The starting design is a minibinder of 82 residues, with two helices joined by a glycine-rich loop. Its target is CadC, a cadmium-sensing regulator from Bacillaceae.

Target sequence: MIVDTNRFEFTCLHKDKVDRVRERMKDQNTMDVAKMLKAVADATRVHIVCALTIEEELCVCDMANIISCSVASTSHHLRTLKKAGITTTRKEGKTVYYTLEDNIMVELVMKMVFEQNKVSV

Starting design: MSEEEVERQIRSARRAFRRLRYQAEWFLSDARRILRAGGGGGSSAEARRALLESLEREVDVVLEVLERFQRAVEEFLRSQAP

Modelled complex:
């Protein structure tokens, strides 16, 4: 039986496993973690994520007022977050609203920004 | 928000980022131990070395971005102080 000899030498079987894992990781886009981190590695975009945790959804104009940025700059930040899978949109009439995705980076931002609620116990 | 609250949140953020960096470094240390301990030579050893080098590069990128993310969080929190 195949098993014990190949287990100790990292032979062709182990090489094949390494190659399959590497290709699977590329397909799962493990570098997407770095891209998502880059999307939140900006103080303005951190501000946007925090605002969306509070208001649940915001149009670009209201967001621009909250973060004190131009509409154009705010729209660019929101698109950067959307491209990274952190925000999504919905339309209501002519108005586009941004909301947070159910995404691990949103949870990470919240953990890093908000002091964990200390129950009085 | 008071200056004391902002300082507490900054200290909390620093601890959380430190834990993340430690876990990433621990993962890499463990990977080095496993991949270097492998026996055999030739193409198997070359494949393990290539995988380790790739993991080291990927972890370095993540650690670099985590530092920028930490600075972004601290900058935002300081902007919340009076």

The binder's second helix makes most of the contact, laying V65, L66, F69, V73 and F76 on a largely nonpolar surface of the target. From the first helix, A16, F17 and L20 gather around target M112. All structures and binding outcomes here are computed, and none comes from measurement. Each mutant is compared with the baseline, the best design up to that point, and substitutions always refer to the binder.

## Mutant 1: A16→I/S43→L/L55→I

A16 rests on target M112, while S43 and L55, in the second helix, have no lasting target contact. The modelled interaction gets much weaker. I16 reaches target K111 and M112, I55 meets M25, and L43 grazes V18 and R22, but the binder moves and its L20 leaves target M112. Branched isoleucine may crowd a spot that suits alanine, though the substitutions cannot be judged separately.

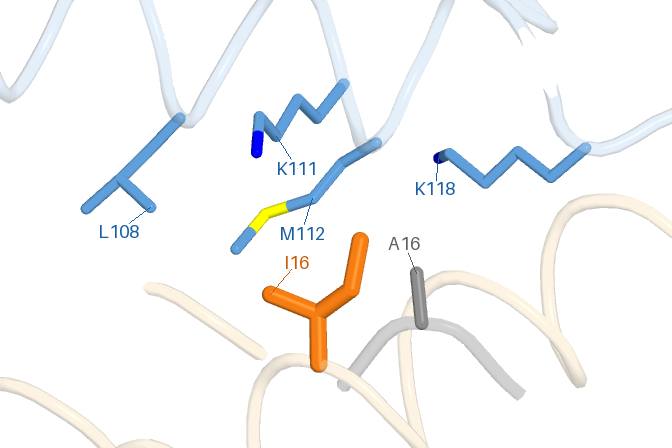
A16→I near target L108, K111 and M112, with the old side chain gray, the new one orange and target residues blue. Here and below, any dashes link polar atoms that lie close in one sampled model; only those that persist from model to model count as bonds in the text.

## Mutant 2: E58→Q/F76→N

Both sites are in the second helix: E58 brushes target T30, and F76 lies against target V46, H47, C50 and V113. This pair is expected to reduce affinity sharply. Neither new residue holds a contact, and the binder docks differently. The likelier cause is F76→N, since a small polar amide cannot cover the patch that the ring did.

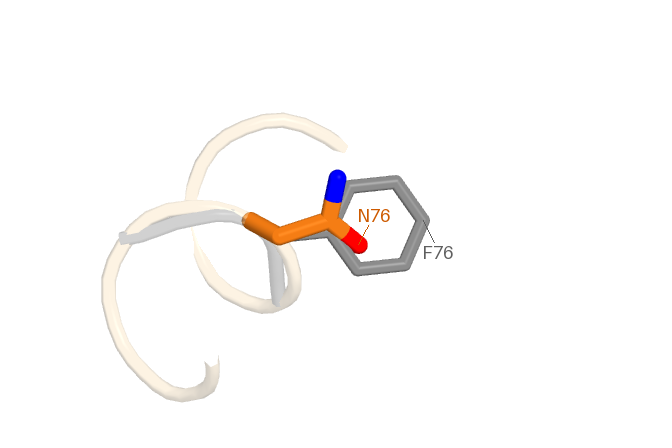
F76→N, with the old binder overlaid on the new placement and no target residue close enough to draw.

## Mutant 3: R8→N/A13→M/G40→N

A13, in the first helix, just reaches target M112. R8 and the loop residue G40 make no regular target contact. In silico, the mutant underperforms by a wide margin. No reliable complex emerges, so crowding by the longer M13, or strain from losing a loop glycine, remains conjecture.

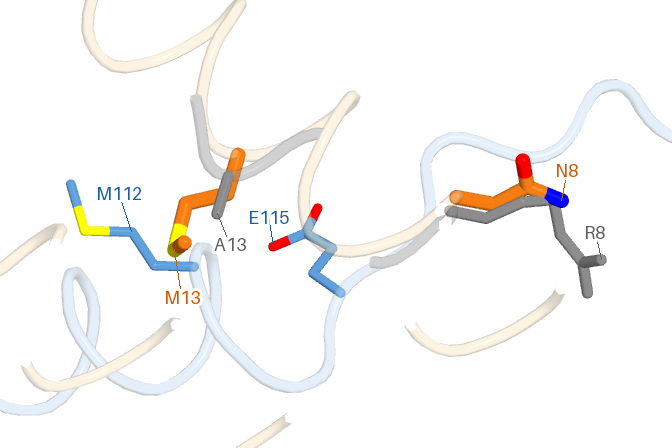
A13→M and R8→N, with target M112 and E115.

## Mutant 4: A16→I/R18→M

A16 sits on target M112, and nearby R18 does not engage the target. The modelled interaction is far weaker, and the binder's placement becomes uncertain. Both mutants containing I16 fall heavily, which suggests limited room here, although neither tests it alone.

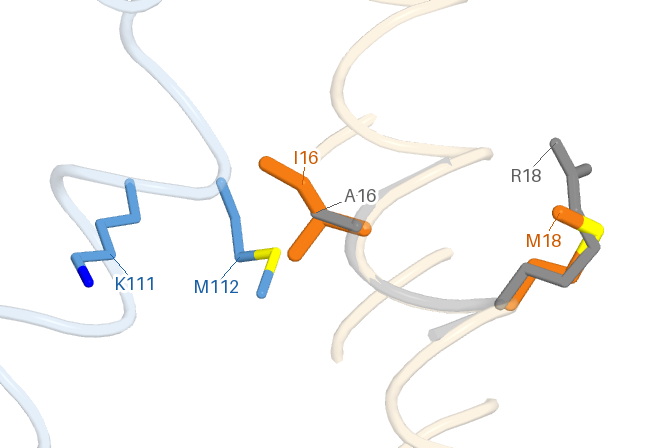
A16→I and R18→M, overlaid on the baseline's placement, with target K111 and M112.

## Mutant 5: A50→L/V73→I

In the second helix, A50 is clear of the target and V73 contacts target M112 and V113. The substitutions are expected to reduce affinity. L50 stays clear, and I73 trades target V113 for V46. The binder shifts, and its F69 loses target M112, so even an added methylene may disturb this closely fitted region.

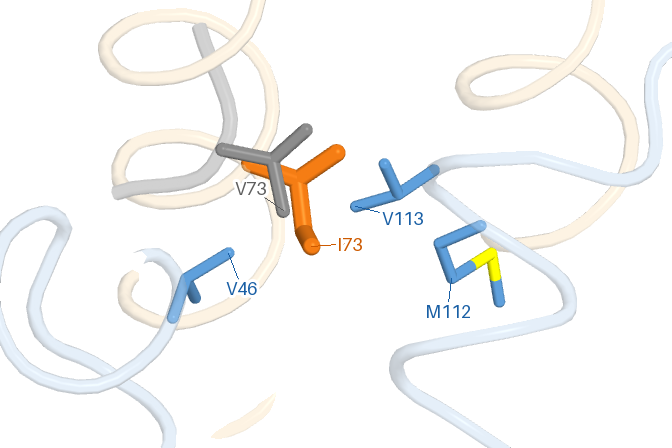
V73→I among target V46, M112 and V113.

## Mutant 6: R8→E/L51→E

Neither R8 nor L51 keeps a contact with the target. The mutant underperforms in silico. The glutamates also make no contact, yet the binder moves and its L20 slips off target M112. The contacts do not explain that movement.

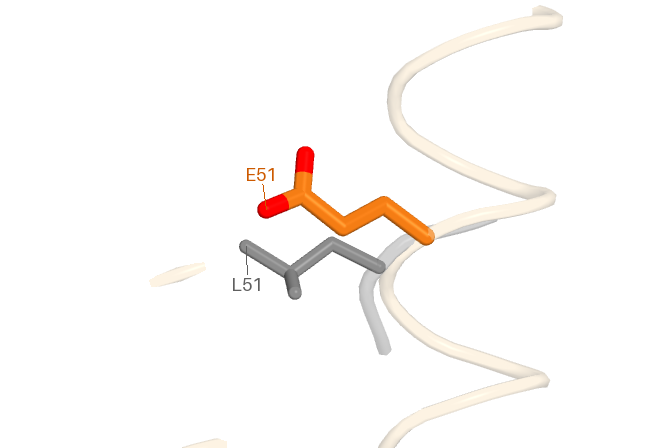
L51→E, with the old binder overlaid on the new placement and no target residue within drawing range.

## Mutant 7: L20→Q/L51→R

L20 helps cover target M112, whereas L51 has no stable target partner. A large drop in affinity is expected, and the model finds no convincing way to dock the binder. Glutamine may be too polar for the cluster around that methionine, though R51 could contribute.

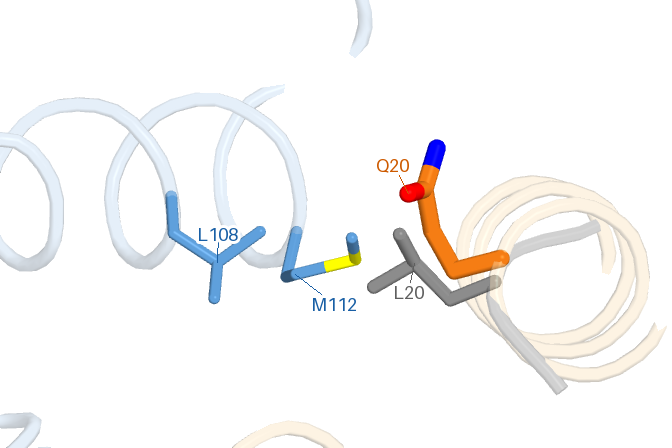
L20→Q, overlaid on the baseline's placement, near target L108 and M112.

## Mutant 8: R19→Q/L51→E/V65→M

V65 lies against target L37 and K38, while R19 and L51 are out of contact. The modelled interaction gets stronger, and all three substitutions enter the baseline.

M65 keeps valine's partners and adds target A34, while Q19 and E51 remain unengaged. The binder resettles: its Q9 hydrogen-bonds to the backbone of target V113, its L55 meets target M25, and its V62 meets target A34, although its L20 leaves target M112. Methionine's flexible reach is a plausible cause, but it is not isolated.

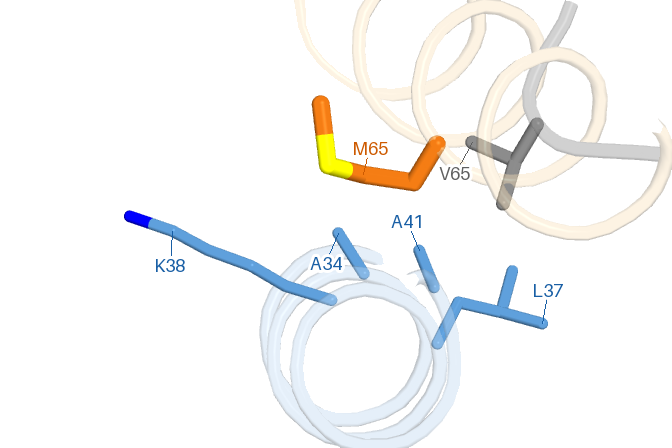
V65→M beside target A34, L37, K38 and A41.

## Mutant 9: R8→N/Q23→N/M65→I

R8 now grazes target E115, Q23 is away from the target, and M65 spans target A34, L37 and K38. This mutant falls far behind in silico. I65 keeps the same partners and the asparagines touch nothing, but binder Q9 loses its backbone hydrogen bonds and binder E58 loses target M31. A residue branched close to its backbone, like isoleucine or the original valine, may seat the helix less well than methionine. Asparagine is also a poor helix former.

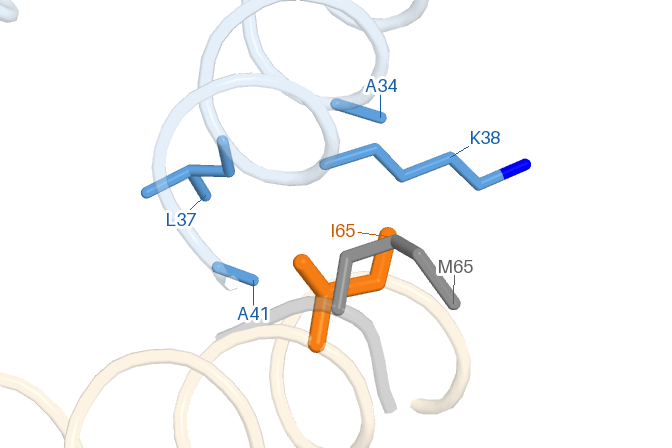
M65→I beside target A34, L37, K38 and A41.

## Mutant 10: Q9→I/E58→K/V62→I

Q9 hydrogen-bonds to the backbone of target V113 and E115 and leans on F114. E58 contacts target T30 and M31, and V62 contacts target T30 and A34. The modelled interaction weakens greatly, leaving no trustworthy arrangement to inspect. Lost hydrogen bonding, reversed charge and added bulk are all possible causes.

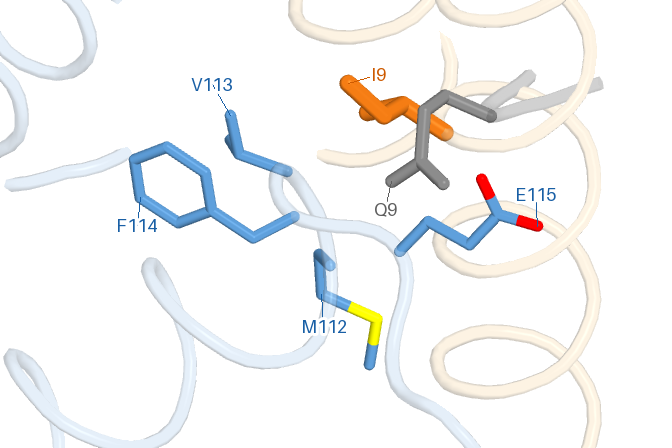
Q9→I, overlaid on the baseline's placement, with target M112, V113, F114 and E115.

## Mutant 11: Q9→R/S54→R

Q9 bonds to the backbone of target V113 and E115, while S54, in the second helix, has no target partner. Expected affinity is about unchanged, and the baseline stays. R9 only skims target V113 and F114, and R54 skims target M25. Either glutamine's hydrogen bonds are dispensable or R54 offsets their loss.

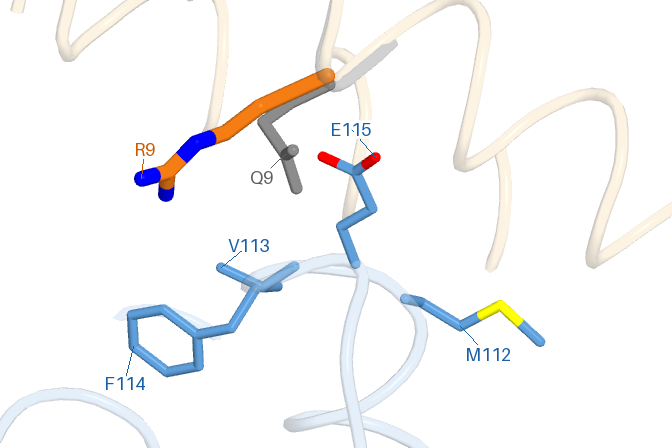
Q9→R near target M112, V113, F114 and E115.

## Mutant 12: L20→Y/I34→V/F69→L

L20 now touches target L108, and I34, late in the first helix, touches target V18. F69 nestles among target L37, V40, A41, L108, V109 and M112. The modelled interaction gets weaker.

Y20 moves to target M112, V34 loses contact, and L69 retains only target V40 and A41. As the binder shifts, its L66 gains target M112, its A16 loses that residue, and its Q9 gives up the backbone bonds. Leucine probably underfills the space that the phenylalanine ring occupied.

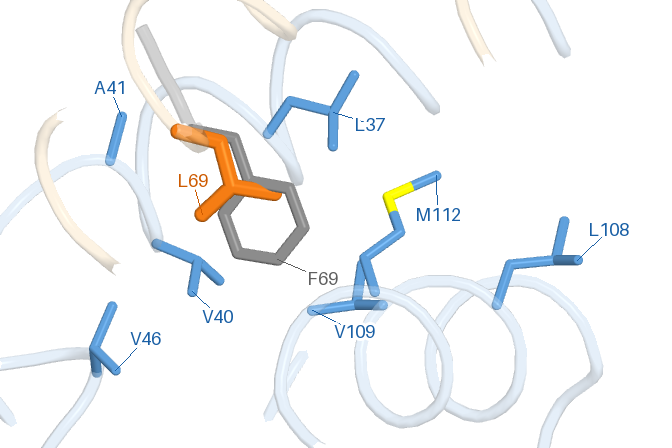
F69→L amid target L37, V40, A41, L108, V109 and M112.

## Mutant 13: L20→I/L66→Y

L20 rests on target L108, and L66 on target L37. These substitutions are expected to reduce affinity steeply. Y66 reaches both of those residues, but I20 loses contact, the binder moves, and its Q9 hydrogen bonds disappear. The larger tyrosine may displace the first helix, or isoleucine may simply fit position 20 poorly.

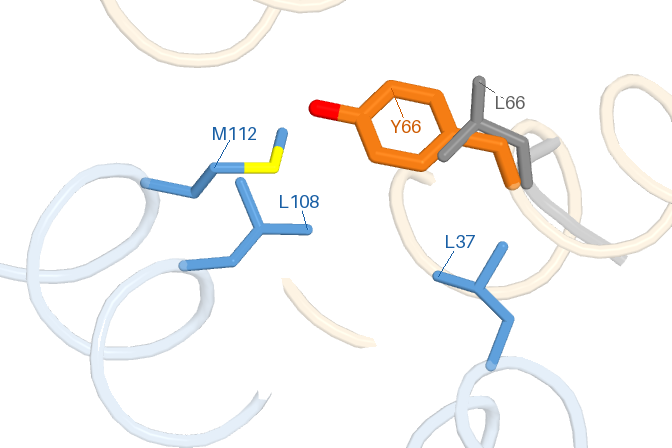
L66→Y with target L37, L108 and M112.

## Mutant 14: F17→I/F76→G/L77→F

F17 contacts target M112, F76 covers target V46, H47, C50 and V113, and L77 adjoins target V113. The mutant greatly underperforms in silico, with no dependable docking. Glycine removes the ring and tends to destabilize helices. As with F76→N, an uncovered patch is a likely cause, though the other substitutions may share the cost.

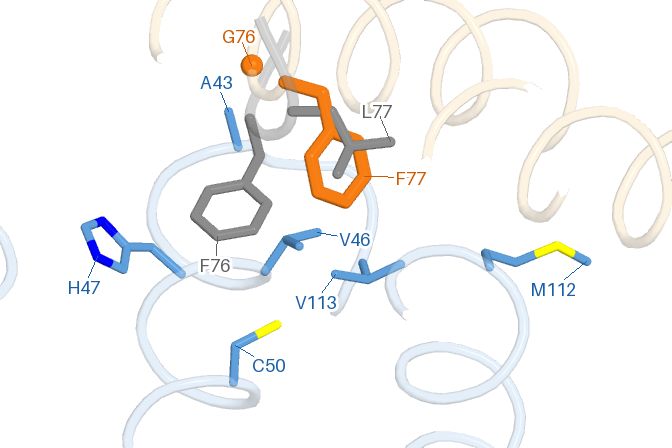
F76→G and L77→F, overlaid on the baseline's placement, near target V46, H47, C50 and V113.

## Mutant 15: L20→V/F27→E/F69→H

L20 touches target L108, F27 touches target V21, and F69 fills the hollow between target L37 and M112. The modelled interaction is much weaker, and the complex is too uncertain to read. Shortening one nonpolar side chain and making the others polar probably strips away hydrophobic packing.

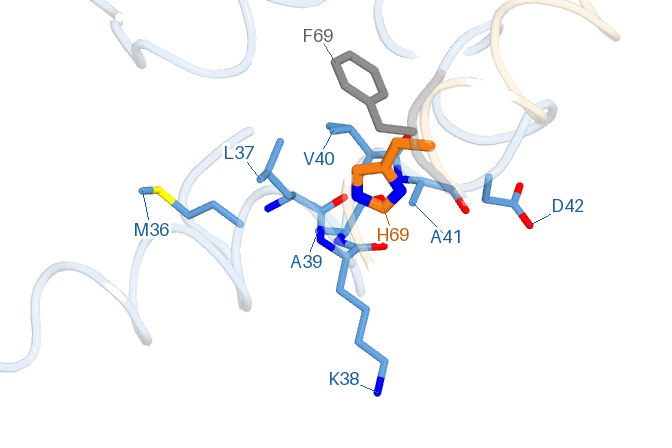
F69→H, overlaid on the baseline's placement, near target L37, V40 and A41.

## Mutant 16: R8→E/S54→R

R8 lightly touches target E115, and S54 makes no lasting contact. The mutant outperforms in silico, so both substitutions join the baseline. E8 is out of contact, R54 brushes target M25, and binder L20 regains target M112.

These small changes do not clearly explain the gain. R8→E was part of a loss in mutant 6, and S54→R was part of a neutral result in mutant 11, so their value seems to depend on the surrounding sequence.

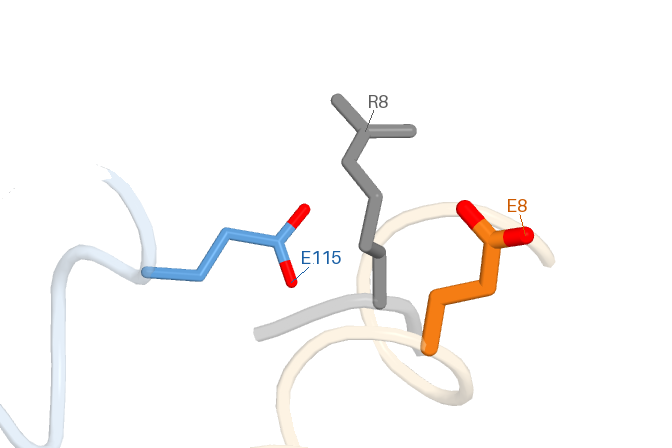
R8→E with target E115.

## Mutant 17: Q23→I/R68→F

Q23, in the first helix, has no target partner, and R68, in the second, grazes target A41. Affinity is expected to fall substantially, and the model cannot settle on a placement. The earlier contacts offer no clear reason, though hydrophobic residues at probably exposed sites could favor competing arrangements.

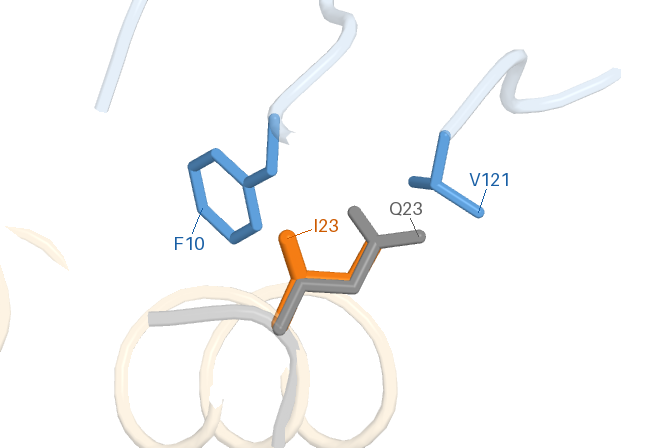
Q23→I, overlaid on the baseline's placement, with target F10 and V121.

## What CadC wants from a binder

The best design is mutant 16, which differs from the start by R8→E/R19→Q/L51→E/S54→R/V65→M. It far outperforms the starting design in silico, and its interface is predicted with confidence.

Final design: MSEEEVEEQIRSARRAFRQLRYQAEWFLSDARRILRAGGGGGSSAEARRAELERLEREVDVVLEMLERFQRAVEEFLRSQAP

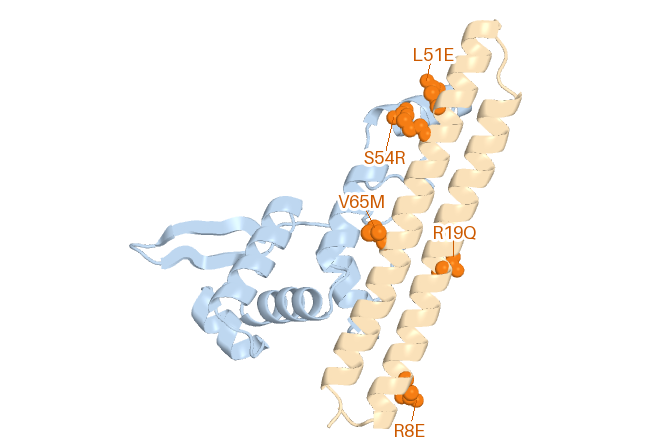
The whole final complex, with the target pale blue, the binder pale orange and side chains that differ from the start as orange spheres.

The predictions favor a nonpolar stripe along the binder's second helix, anchored by phenylalanines. F69 sits among target L37, V40, A41, L108, V109 and M112, and F76 covers target A43, V46, H47, C50 and V113. Around them, flexible methionine at 65 lies along target A34, L37 and K38, while leucine at 66 and valine at 73 appear to be large enough.

On the first helix, the predictions favor small A16 with F17 and L20 around target M112. Glutamine at 9 hydrogen-bonds to the backbone of target M112, V113 and E115, although arginine there is tolerated alongside R54. Binder F27, I34 and L35 extend the interface toward target K17, V18, V21, R24 and M25.

Because every mutant combines substitutions, these preferences are inferences. The predictions argue against smaller or polar residues at 69 and 76, extra bulk at 16, 66 and 73, isoleucine at 65, and the replacements tried for L20.